Shaping a nanobody against a bacterial plasmid-related protein

A helix-borne tryptophan offers its broad ring at one side of the binding site on our target, a bacterial plasmid-related protein. The site also holds a histidine, two aspartates and a hydrophobic patch.

Target: MSIITCDTPRCALDESAWRALCETAAAQAMKGCGLSHDYYVERFSSAIDTQLGRLPESQRAQALQIAQKWDYATPAARQEAQDWNAENGYCSHGIELGYCPAGCDSY

Starting nanobody: QLQLVESGGGLVQAGGSMRLSCAASGSIDNYYMGWHRQAPGKQRELVAAIRNLVIMYDDSVKGRFTISRDNTKNTVYLQMNSLKVEDTAVYYCARSGEYTYRFHYWGQGTQVTVSS

Computed backbone of the complex, before any changes:
């Protein structure tokens, strides 16, 4: 994948290409997540973070708004969710400790 | 106060189909909507959830159940095909709070009974 930036003031986000990228990233993030929404969001959003960094800054707000349709969450929001899980007896997959199918029962 | 009202439950023969509906008194936009079920003597379990373009299913219902929604009617659906006796349960509609799939609002439930 090449980094192609648009340096003119008329550069607009290619919405069709961006939606296709989001759809692909979401399909990849869904593999093996079961019912763990937190795991899906972490994987999807991390992939999107990389691609947002390759876009011109003028396009990023729209690209982010579109990615929210697939439940994109910022790094700060994901960290806050993980902090909440840790404080309330949930594992990093967002499942109550002792009930996670992945065997999350460590402190 | 958000109200969720389930309908469409009843008795069905194994192998049959049934569609559940959940009408919300307020917006379901950008919230996780989910269907849970509770069989006698068992814990309530999440069966399917939907938010925006993200849909998740429990492995036991994948390929047989389909969750969908109509935001203009504030309604969520569960199409249940190839029903099995073990699908017998009270089915509850639920809506999440913000930024999590942890559900805070619950309907009263609708009974689904699958006979052999």
């Amino acid at each position: 994948m090449s980094i192609i930036t648009c340096d003119t003031p008329r550069c607009a986000l290619d919405e069709s290409a961006w939606r296709a990228l989001c759809e692909t990233a979401a399909a990849q993030a869904m593999k093996g997540c079961g019912l763990s929404h937190d795991y899906y969001v972490e994987r999807f959003s991390s992939a999107i973070d990389t691609q947002l960094g390759r876009l011109p800054e003028s396009q990023r707000a729209q690209a982010l708004q579109i990615a929210q349709k697939w439940d994109y969450a910022t790094p700060a929001a994901r960290q806050e969710a993980q902090d909440w899980n840790a404080e309330n007896g949930y594992c990093s997959h967002g499942i109550e400790l002792g009930y996670c199918p992945a065997g999350c029962d460590s402190y | 106060q958000l109200q969720l009202v389930e309908s469409g439950g009843g008795l069905v023969q194994a192998g049959g189909s049934m569609r559940l509906s959940c009408a919300a008194s307020g917006s379901i936009d950008n919230y996780y909507m989910g269907w849970h079920r509770q069989a006698p003597g068992k814990q309530r379990e999440l069966v399917a959830a939907i938010r925006n373009l993200v849909i998740m299913y429990d492995d036991s219902v994948k390929g047989r159940f389909t969750i969908s929604r109509d935001n203009t009617k504030n309604t969520v659906y569960l199409q249940m095909n190839s029903l099995k006796v073990e699908d017998t349960a009270v089915y509850y509609c639920a809506r999440s709070g913000e930024y999590t799939y942890r559900f805070h609002y619950w309907g009263q439930g609708t009974q689904v009974t699958v006979s052999s």

Every structure and binding outcome here is computed rather than measured. Numbering runs sequentially along each chain, without an antibody scheme. Replaced residues always belong to the binder, and the residues they touch to the target.

We begin in CDR2 with Leu53 to Trp and Met56 to His. Leu53 rests on Lys69 and Trp70, and Met56 on Met30, Leu35, His37 and Tyr40. The pair is predicted to disfavor binding, so the start remains our working design. No reliable pose emerges, but polar histidine may suit this largely hydrophobic patch poorly.

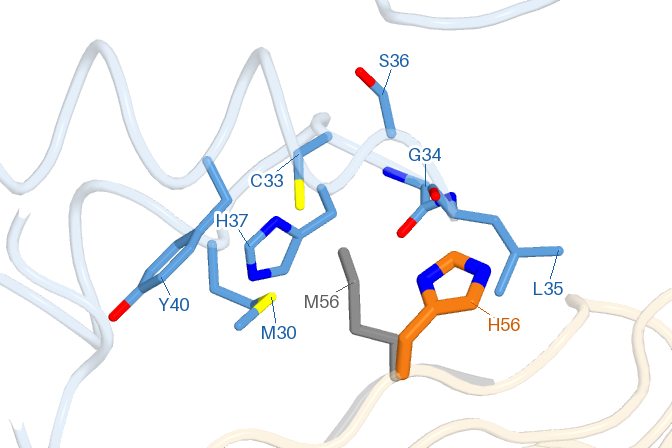
Met56 to His overlaid on the earlier pose near target Met30, Leu35 and Tyr40, with the old side chain gray, the new orange and the target blue. Each close-up shows one of several predicted models, with close polar atoms joined by dashes; a bond that most other predictions lack is treated as absent in the text.

Tyr57 to Ser and Asp58 to Glu change residues that respectively graze and press on Leu35. They leave an equally good predicted binder and are not kept. Both new side chains only brush Leu35, suggesting a tolerant edge of the interface.

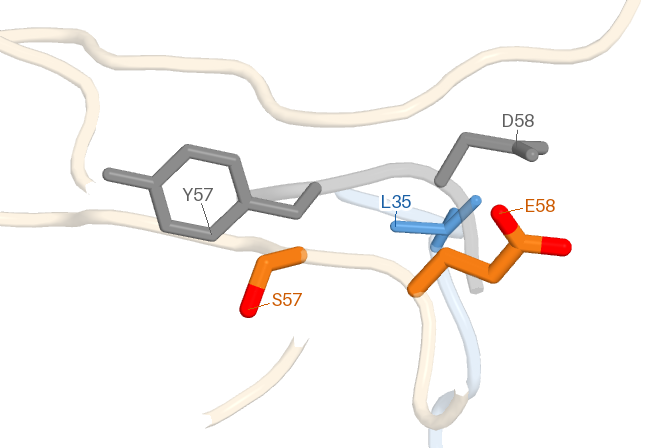
Tyr57 to Ser and Asp58 to Glu beside target Leu35.

Next come Val54 to His and Asp58 to Ile. Val54 nestles against Tyr40, Trp70 and Asp71, while Asp58 meets Leu35. This variant is expected to bind less avidly than the working design. Its placement is uncertain, though histidine may crowd the space that valine fills.

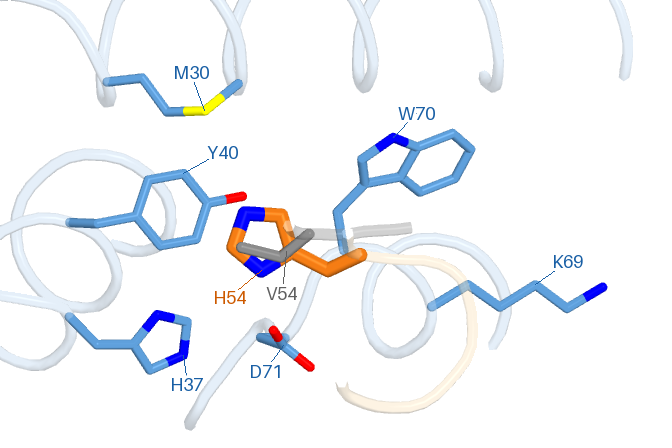
Val54 to His among target Tyr40, Trp70 and Asp71.

Leu53 to Gln and Asp58 to Tyr alter the contacts with Lys69 and Trp70, and with Leu35. Predicted association is disfavored relative to the working design. The geometry is unresolved, but glutamine plausibly covers Trp70 less well than a hydrophobic residue.

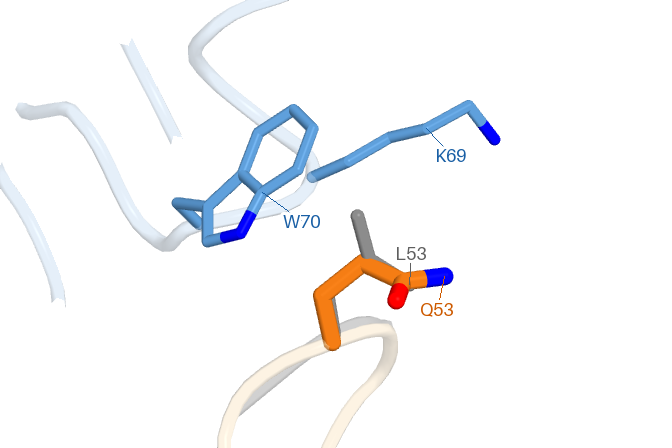
Leu53 to Gln beside target Lys69 and Trp70.

Asn52 to Gln, Met56 to Leu and Asp58 to Trp replace residues touching Lys69, the hydrophobic patch and Leu35, respectively. Together they are computed to disfavor binding. With three replacements and no dependable structure, the cause stays open.

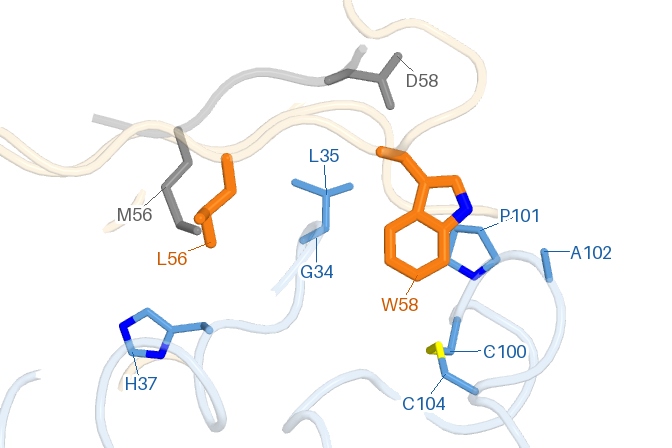
Met56 to Leu and Asp58 to Trp near target Leu35 and His37.

Tyr32 to Thr in CDR1 and Tyr101 to Asn in CDR3 remove two rings from His37, the first also hydrogen-bonded to it. This step leaves a stronger predicted binder, which becomes the working design. Thr32 makes no lasting contact, Asn101 still meets His37, and binder Arg102 trades hydrogen bonds with Asn85 and Gly94 for one with Tyr90. Two tyrosines may have crowded the histidine.

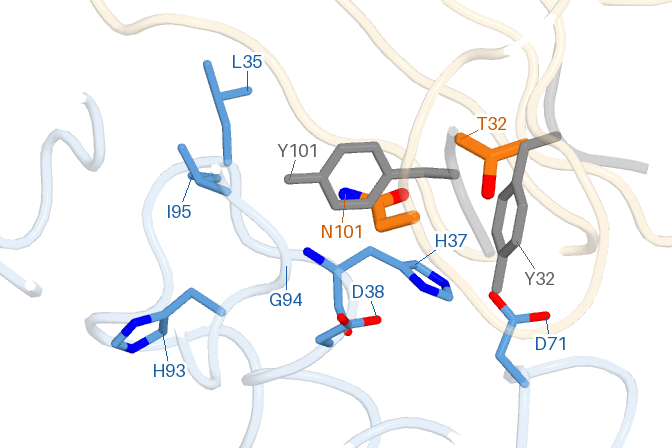
Tyr32 to Thr and Tyr101 to Asn around target His37.

Val54 to Tyr and Met56 to Tyr enlarge two residues that share Tyr40 and reach Trp70 and Leu35, respectively. The variant is expected to bind far less avidly. It finds no convincing pose, perhaps because this surface lacks room for the rings.

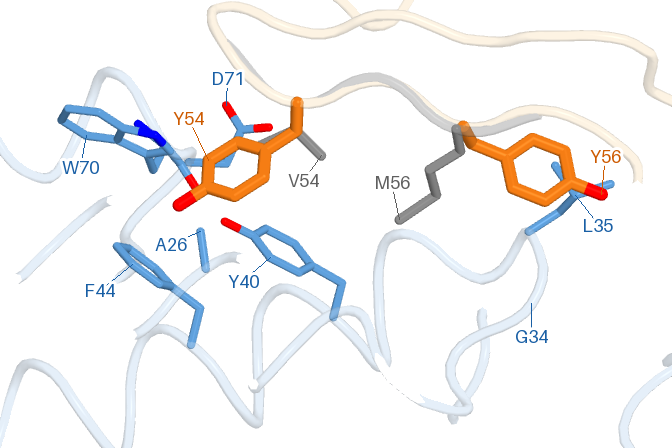
Val54 to Tyr and Met56 to Tyr overlaid on the earlier pose near target Leu35, Tyr40 and Trp70.

Consider Arg51 to Asn with Leu53 to Ile. Arg51 forms a salt bridge with Asp71, and Leu53 a backbone-to-backbone hydrogen bond with Lys69. Predicted association is strongly disfavored. Without a trustworthy structure, we can only suspect the lost charge, or branching close to that backbone bond.

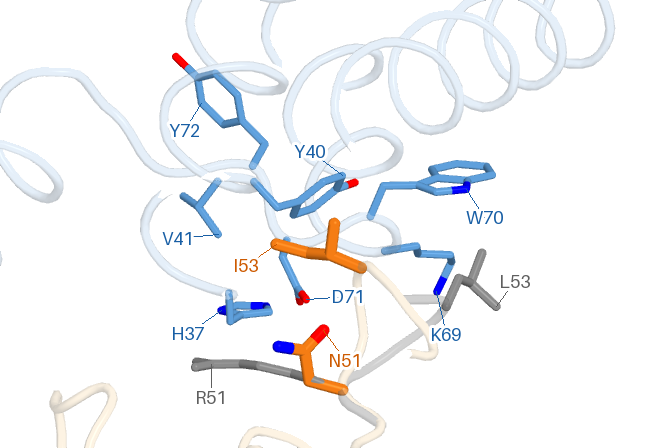
Arg51 to Asn and Leu53 to Ile overlaid on the earlier pose near target Lys69, Trp70 and Asp71.

Tyr99 to Phe and Arg102 to Gly take us to CDR3, where Tyr99 has no stable partner and Arg102 lies on Trp84 and Tyr90. Their predicted influence is neutral, and neither is kept. Gly102 scarcely reaches the target, but Phe99 settles on Glu80, Ala81 and Trp84, and binder Thr100 bonds to Asp38, possibly compensating.

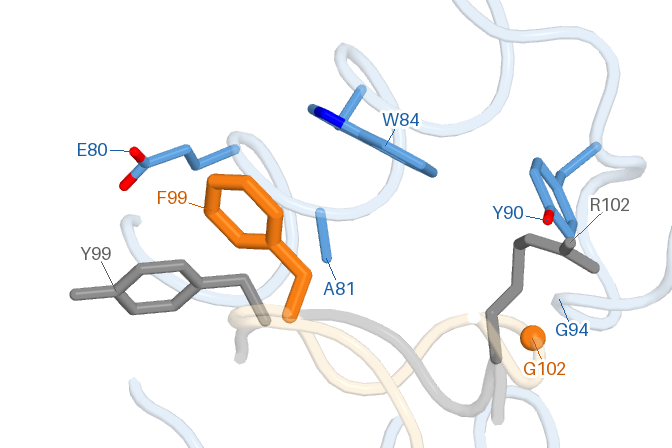
Tyr99 to Phe and Arg102 to Gly near target Glu80, Trp84 and Tyr90.

Arg51 to Lys and Thr100 to Met change partners of Asp71 and Trp84. They leave an equally good binder in the model, and the working design stands. Met100 still touches Trp84, and Lys51 meets Asp71 without a salt bridge, so that bridge appears dispensable here.

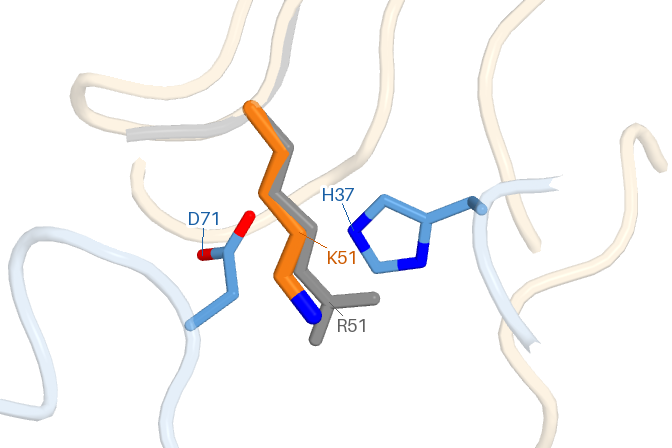
Arg51 to Lys near target His37 and Asp71.

Thr100 to Val and Arg102 to Ser replace two residues on Trp84, the arginine also bonding to Tyr90. This binder is expected to bind more avidly and is carried forward. The pose shifts: Val100 meets His37, binder Ser102 and Tyr99 lie on Trp84, and framework Gln43 reaches the target's own Tyr99. The gain may come from this overall reseating.

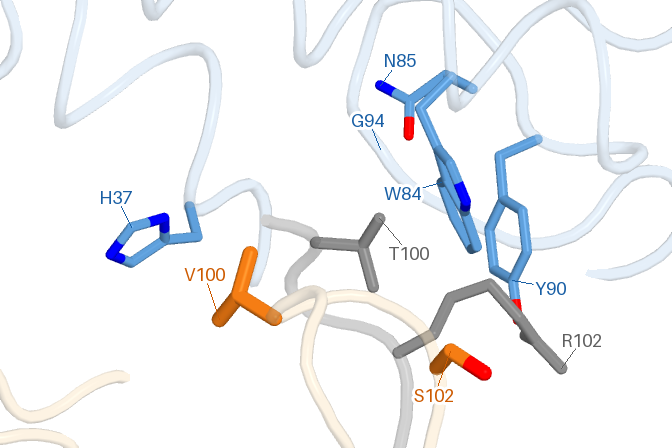
Thr100 to Val and Arg102 to Ser near target His37, Trp84 and Tyr90.

Now take Ile55 to Pro, Tyr57 to Phe and Tyr99 to Ile. Ile55 grazes Met30, Tyr57 grazes Gly34 and Leu35, and Tyr99 rests on Trp84. Computed association is strongly disfavored. The new residues keep those partners, but binder Met56 loses Met30 and Gln43 loses its contact. Proline may distort CDR2, although its effect is not isolated.

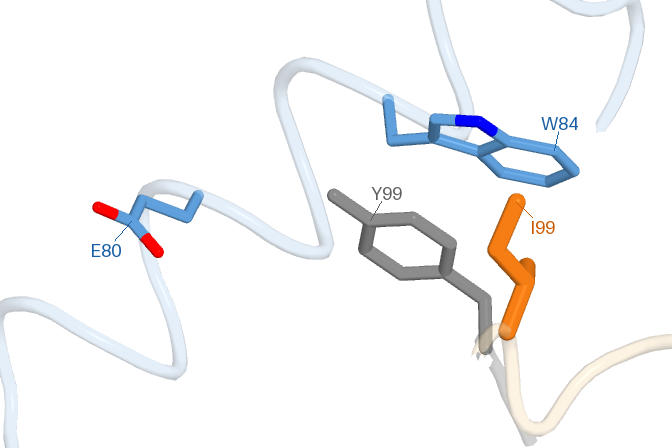
Tyr99 to Ile beside target Glu80 and Trp84.

Arg51 to Tyr and Ile55 to Phe put rings at the Asp71 salt bridge and the light Met30 contact. They are predicted to disfavor binding greatly. No clear pose results, and either rigid ring could be hard to accommodate.

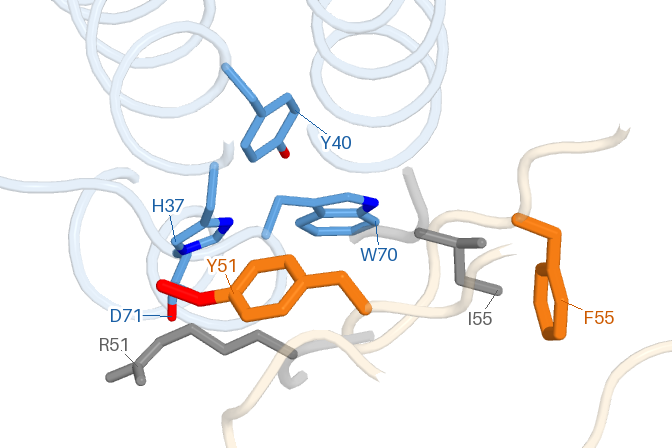
Arg51 to Tyr and Ile55 to Phe near target Tyr40, Trp70 and Asp71.

Arg51 to His and Leu53 to Phe revisit the partners of Asp71 and of Lys69 and Trp70. They leave an equally good predicted binder and are not adopted. His51 hydrogen-bonds to Asp71, and Phe53 preserves leucine's packing and backbone bond, which probably explains the tolerance.

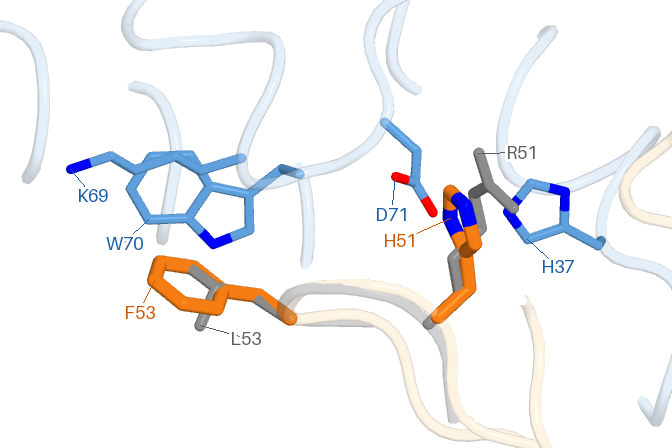
Arg51 to His and Leu53 to Phe beside target Lys69, Trp70 and Asp71.

The next step combines Thr32 to Leu, Asn101 to Tyr and Ser102 to Arg. Thr32 has no steady partner, Asn101 now bonds to Asp38, Asn85 and Tyr90, and Ser102 touches Trp84. The variant is expected to bind more avidly and becomes the working design. Leu32 covers His37, and Tyr101 lies on Ala81 and Trp84. Arg102 forms a salt bridge with Asp38, lies along Trp84 and Tyr90, and bonds to Asn85 and the Gly94 backbone. Arginine seems to inherit asparagine's polar role while the others add packing.

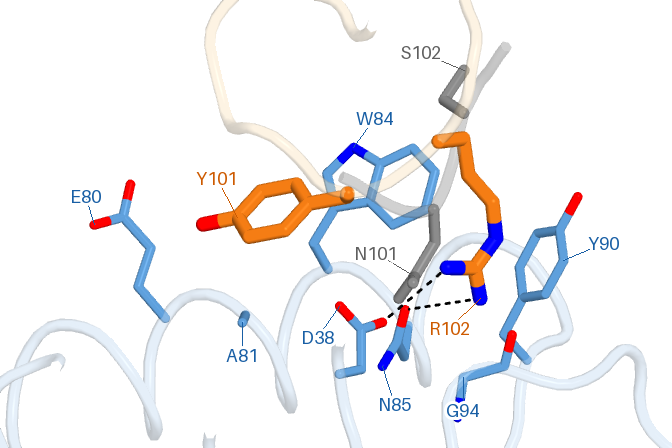
Asn101 to Tyr and Ser102 to Arg among target Asp38, Trp84, Asn85 and Tyr90.

Arg51 to Ser and Arg102 to Asn replace the salt-bridge partners of Asp71 and Asp38. Predicted association is strongly disfavored. Ser51 hydrogen-bonds to Asp71, and Asn102 retains Trp84, Tyr90 and Asn85, but both bridges vanish, as does the bond from binder Asn52 to Asp71. Losing both positive charges opposite these aspartates is a likely cause.

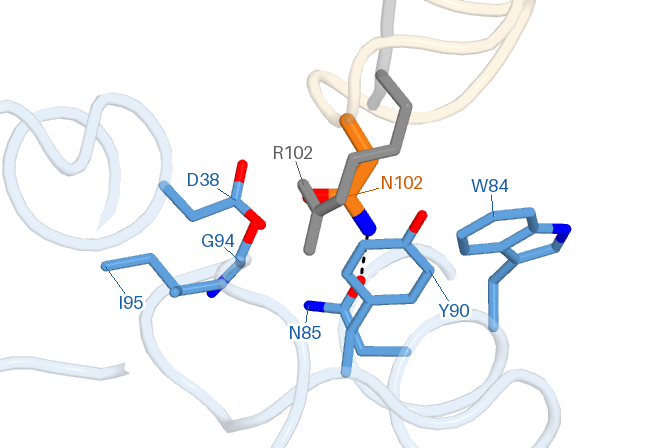
Arg102 to Asn near target Asp38, Trp84 and Asn85.

Leu32 to Ile, Asn52 to Leu and Arg102 to Tyr affect, in turn, the contacts with His37, with Lys69 and Asp71, and with the group around Asp38. The combination is computed to disfavor binding sharply. The binder cannot be placed reliably, so lost polar bonds are only a possible explanation.

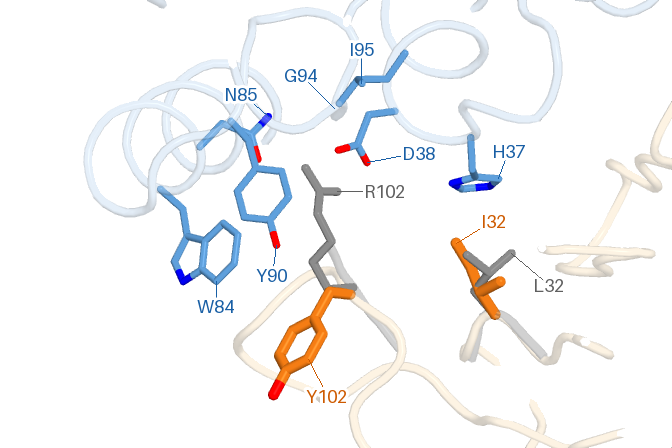
Leu32 to Ile and Arg102 to Tyr overlaid on the earlier pose near target His37, Asp38 and Trp84.

Arg51 to Leu and Tyr101 to Leu replace the charge facing Asp71 and the ring on Ala81 and Trp84. This variant is expected to bind far less avidly. Its contacts are uncertain, but leucine can offer Asp71 neither a charge nor a side-chain hydrogen bond, which may contribute.

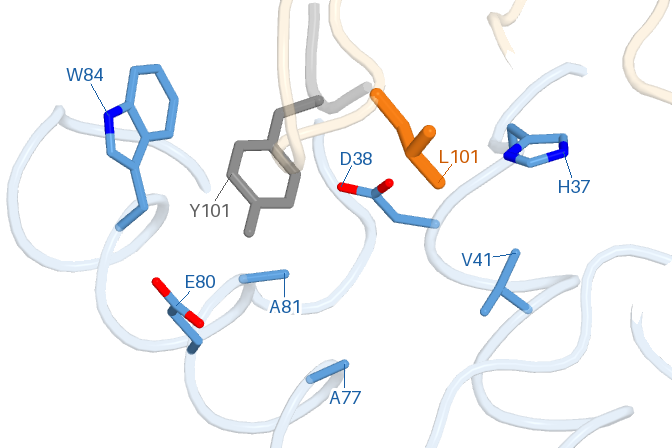
Tyr101 to Leu near target Ala81 and Trp84.

Tyr57 to Phe and Tyr99 to Leu change residues that merely skim Leu35 and Glu80. Predicted association is on par with the working design, which we retain. Phe57 still skims Leu35 and Leu99 has no stable contact, suggesting that both positions are peripheral in this pose.

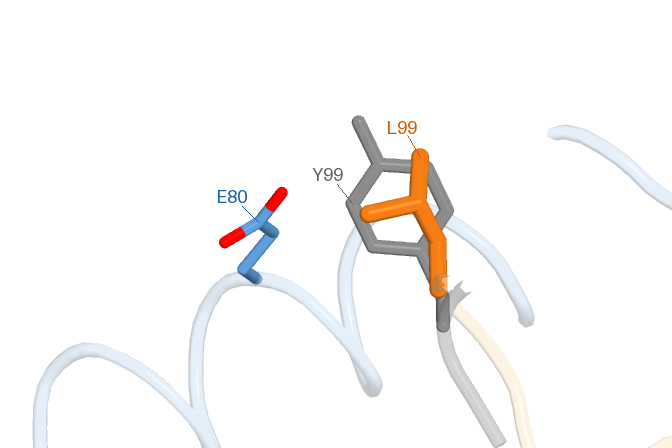
Tyr99 to Leu near target Glu80.

The best design overall is therefore the one formed by Thr32 to Leu, Asn101 to Tyr and Ser102 to Arg. It differs from the start only by Tyr32 to Leu and Thr100 to Val, yet its predicted binding is far better and its interface is confidently modelled.

Best design: QLQLVESGGGLVQAGGSMRLSCAASGSIDNYLMGWHRQAPGKQRELVAAIRNLVIMYDDSVKGRFTISRDNTKNTVYLQMNSLKVEDTAVYYCARSGEYVYRFHYWGQGTQVTVSS

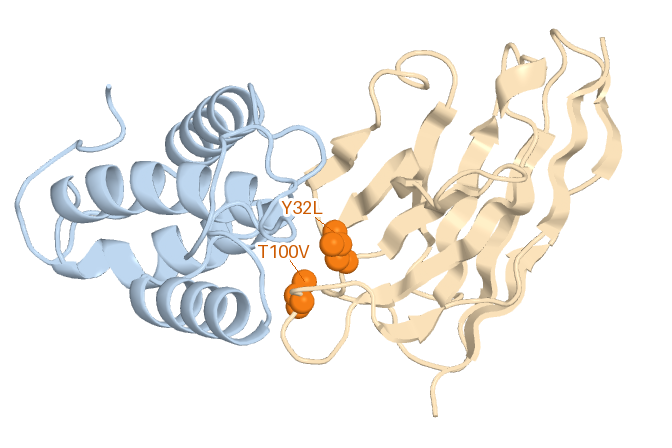
The whole complex, with the target pale blue, the binder pale orange, and Tyr32 to Leu and Thr100 to Val as orange spheres.

What does this target want? In CDR2, the predictions favor a positive or hydrogen-bonding partner for Asp71 at position 51 (Arg, Lys or His) and Asn at 52. They favor Leu or Phe at 53 against Lys69 and Trp70, compact Val at 54, and flexible Met at 56 on the hydrophobic patch. Elsewhere they favor Leu32 on His37, together with Val100, Tyr101 on Trp84, and Arg102 reaching Asp38, although small residues serve at 102 when neighbors take up contacts.

Because replacements always come in groups, the warnings apply to combinations. The predictions disfavor those that put rings at binder positions 54 or 56, Pro or Phe at 55, or Asn, Leu or Tyr at 51, and the one that removes the positive charges at both 51 and 102.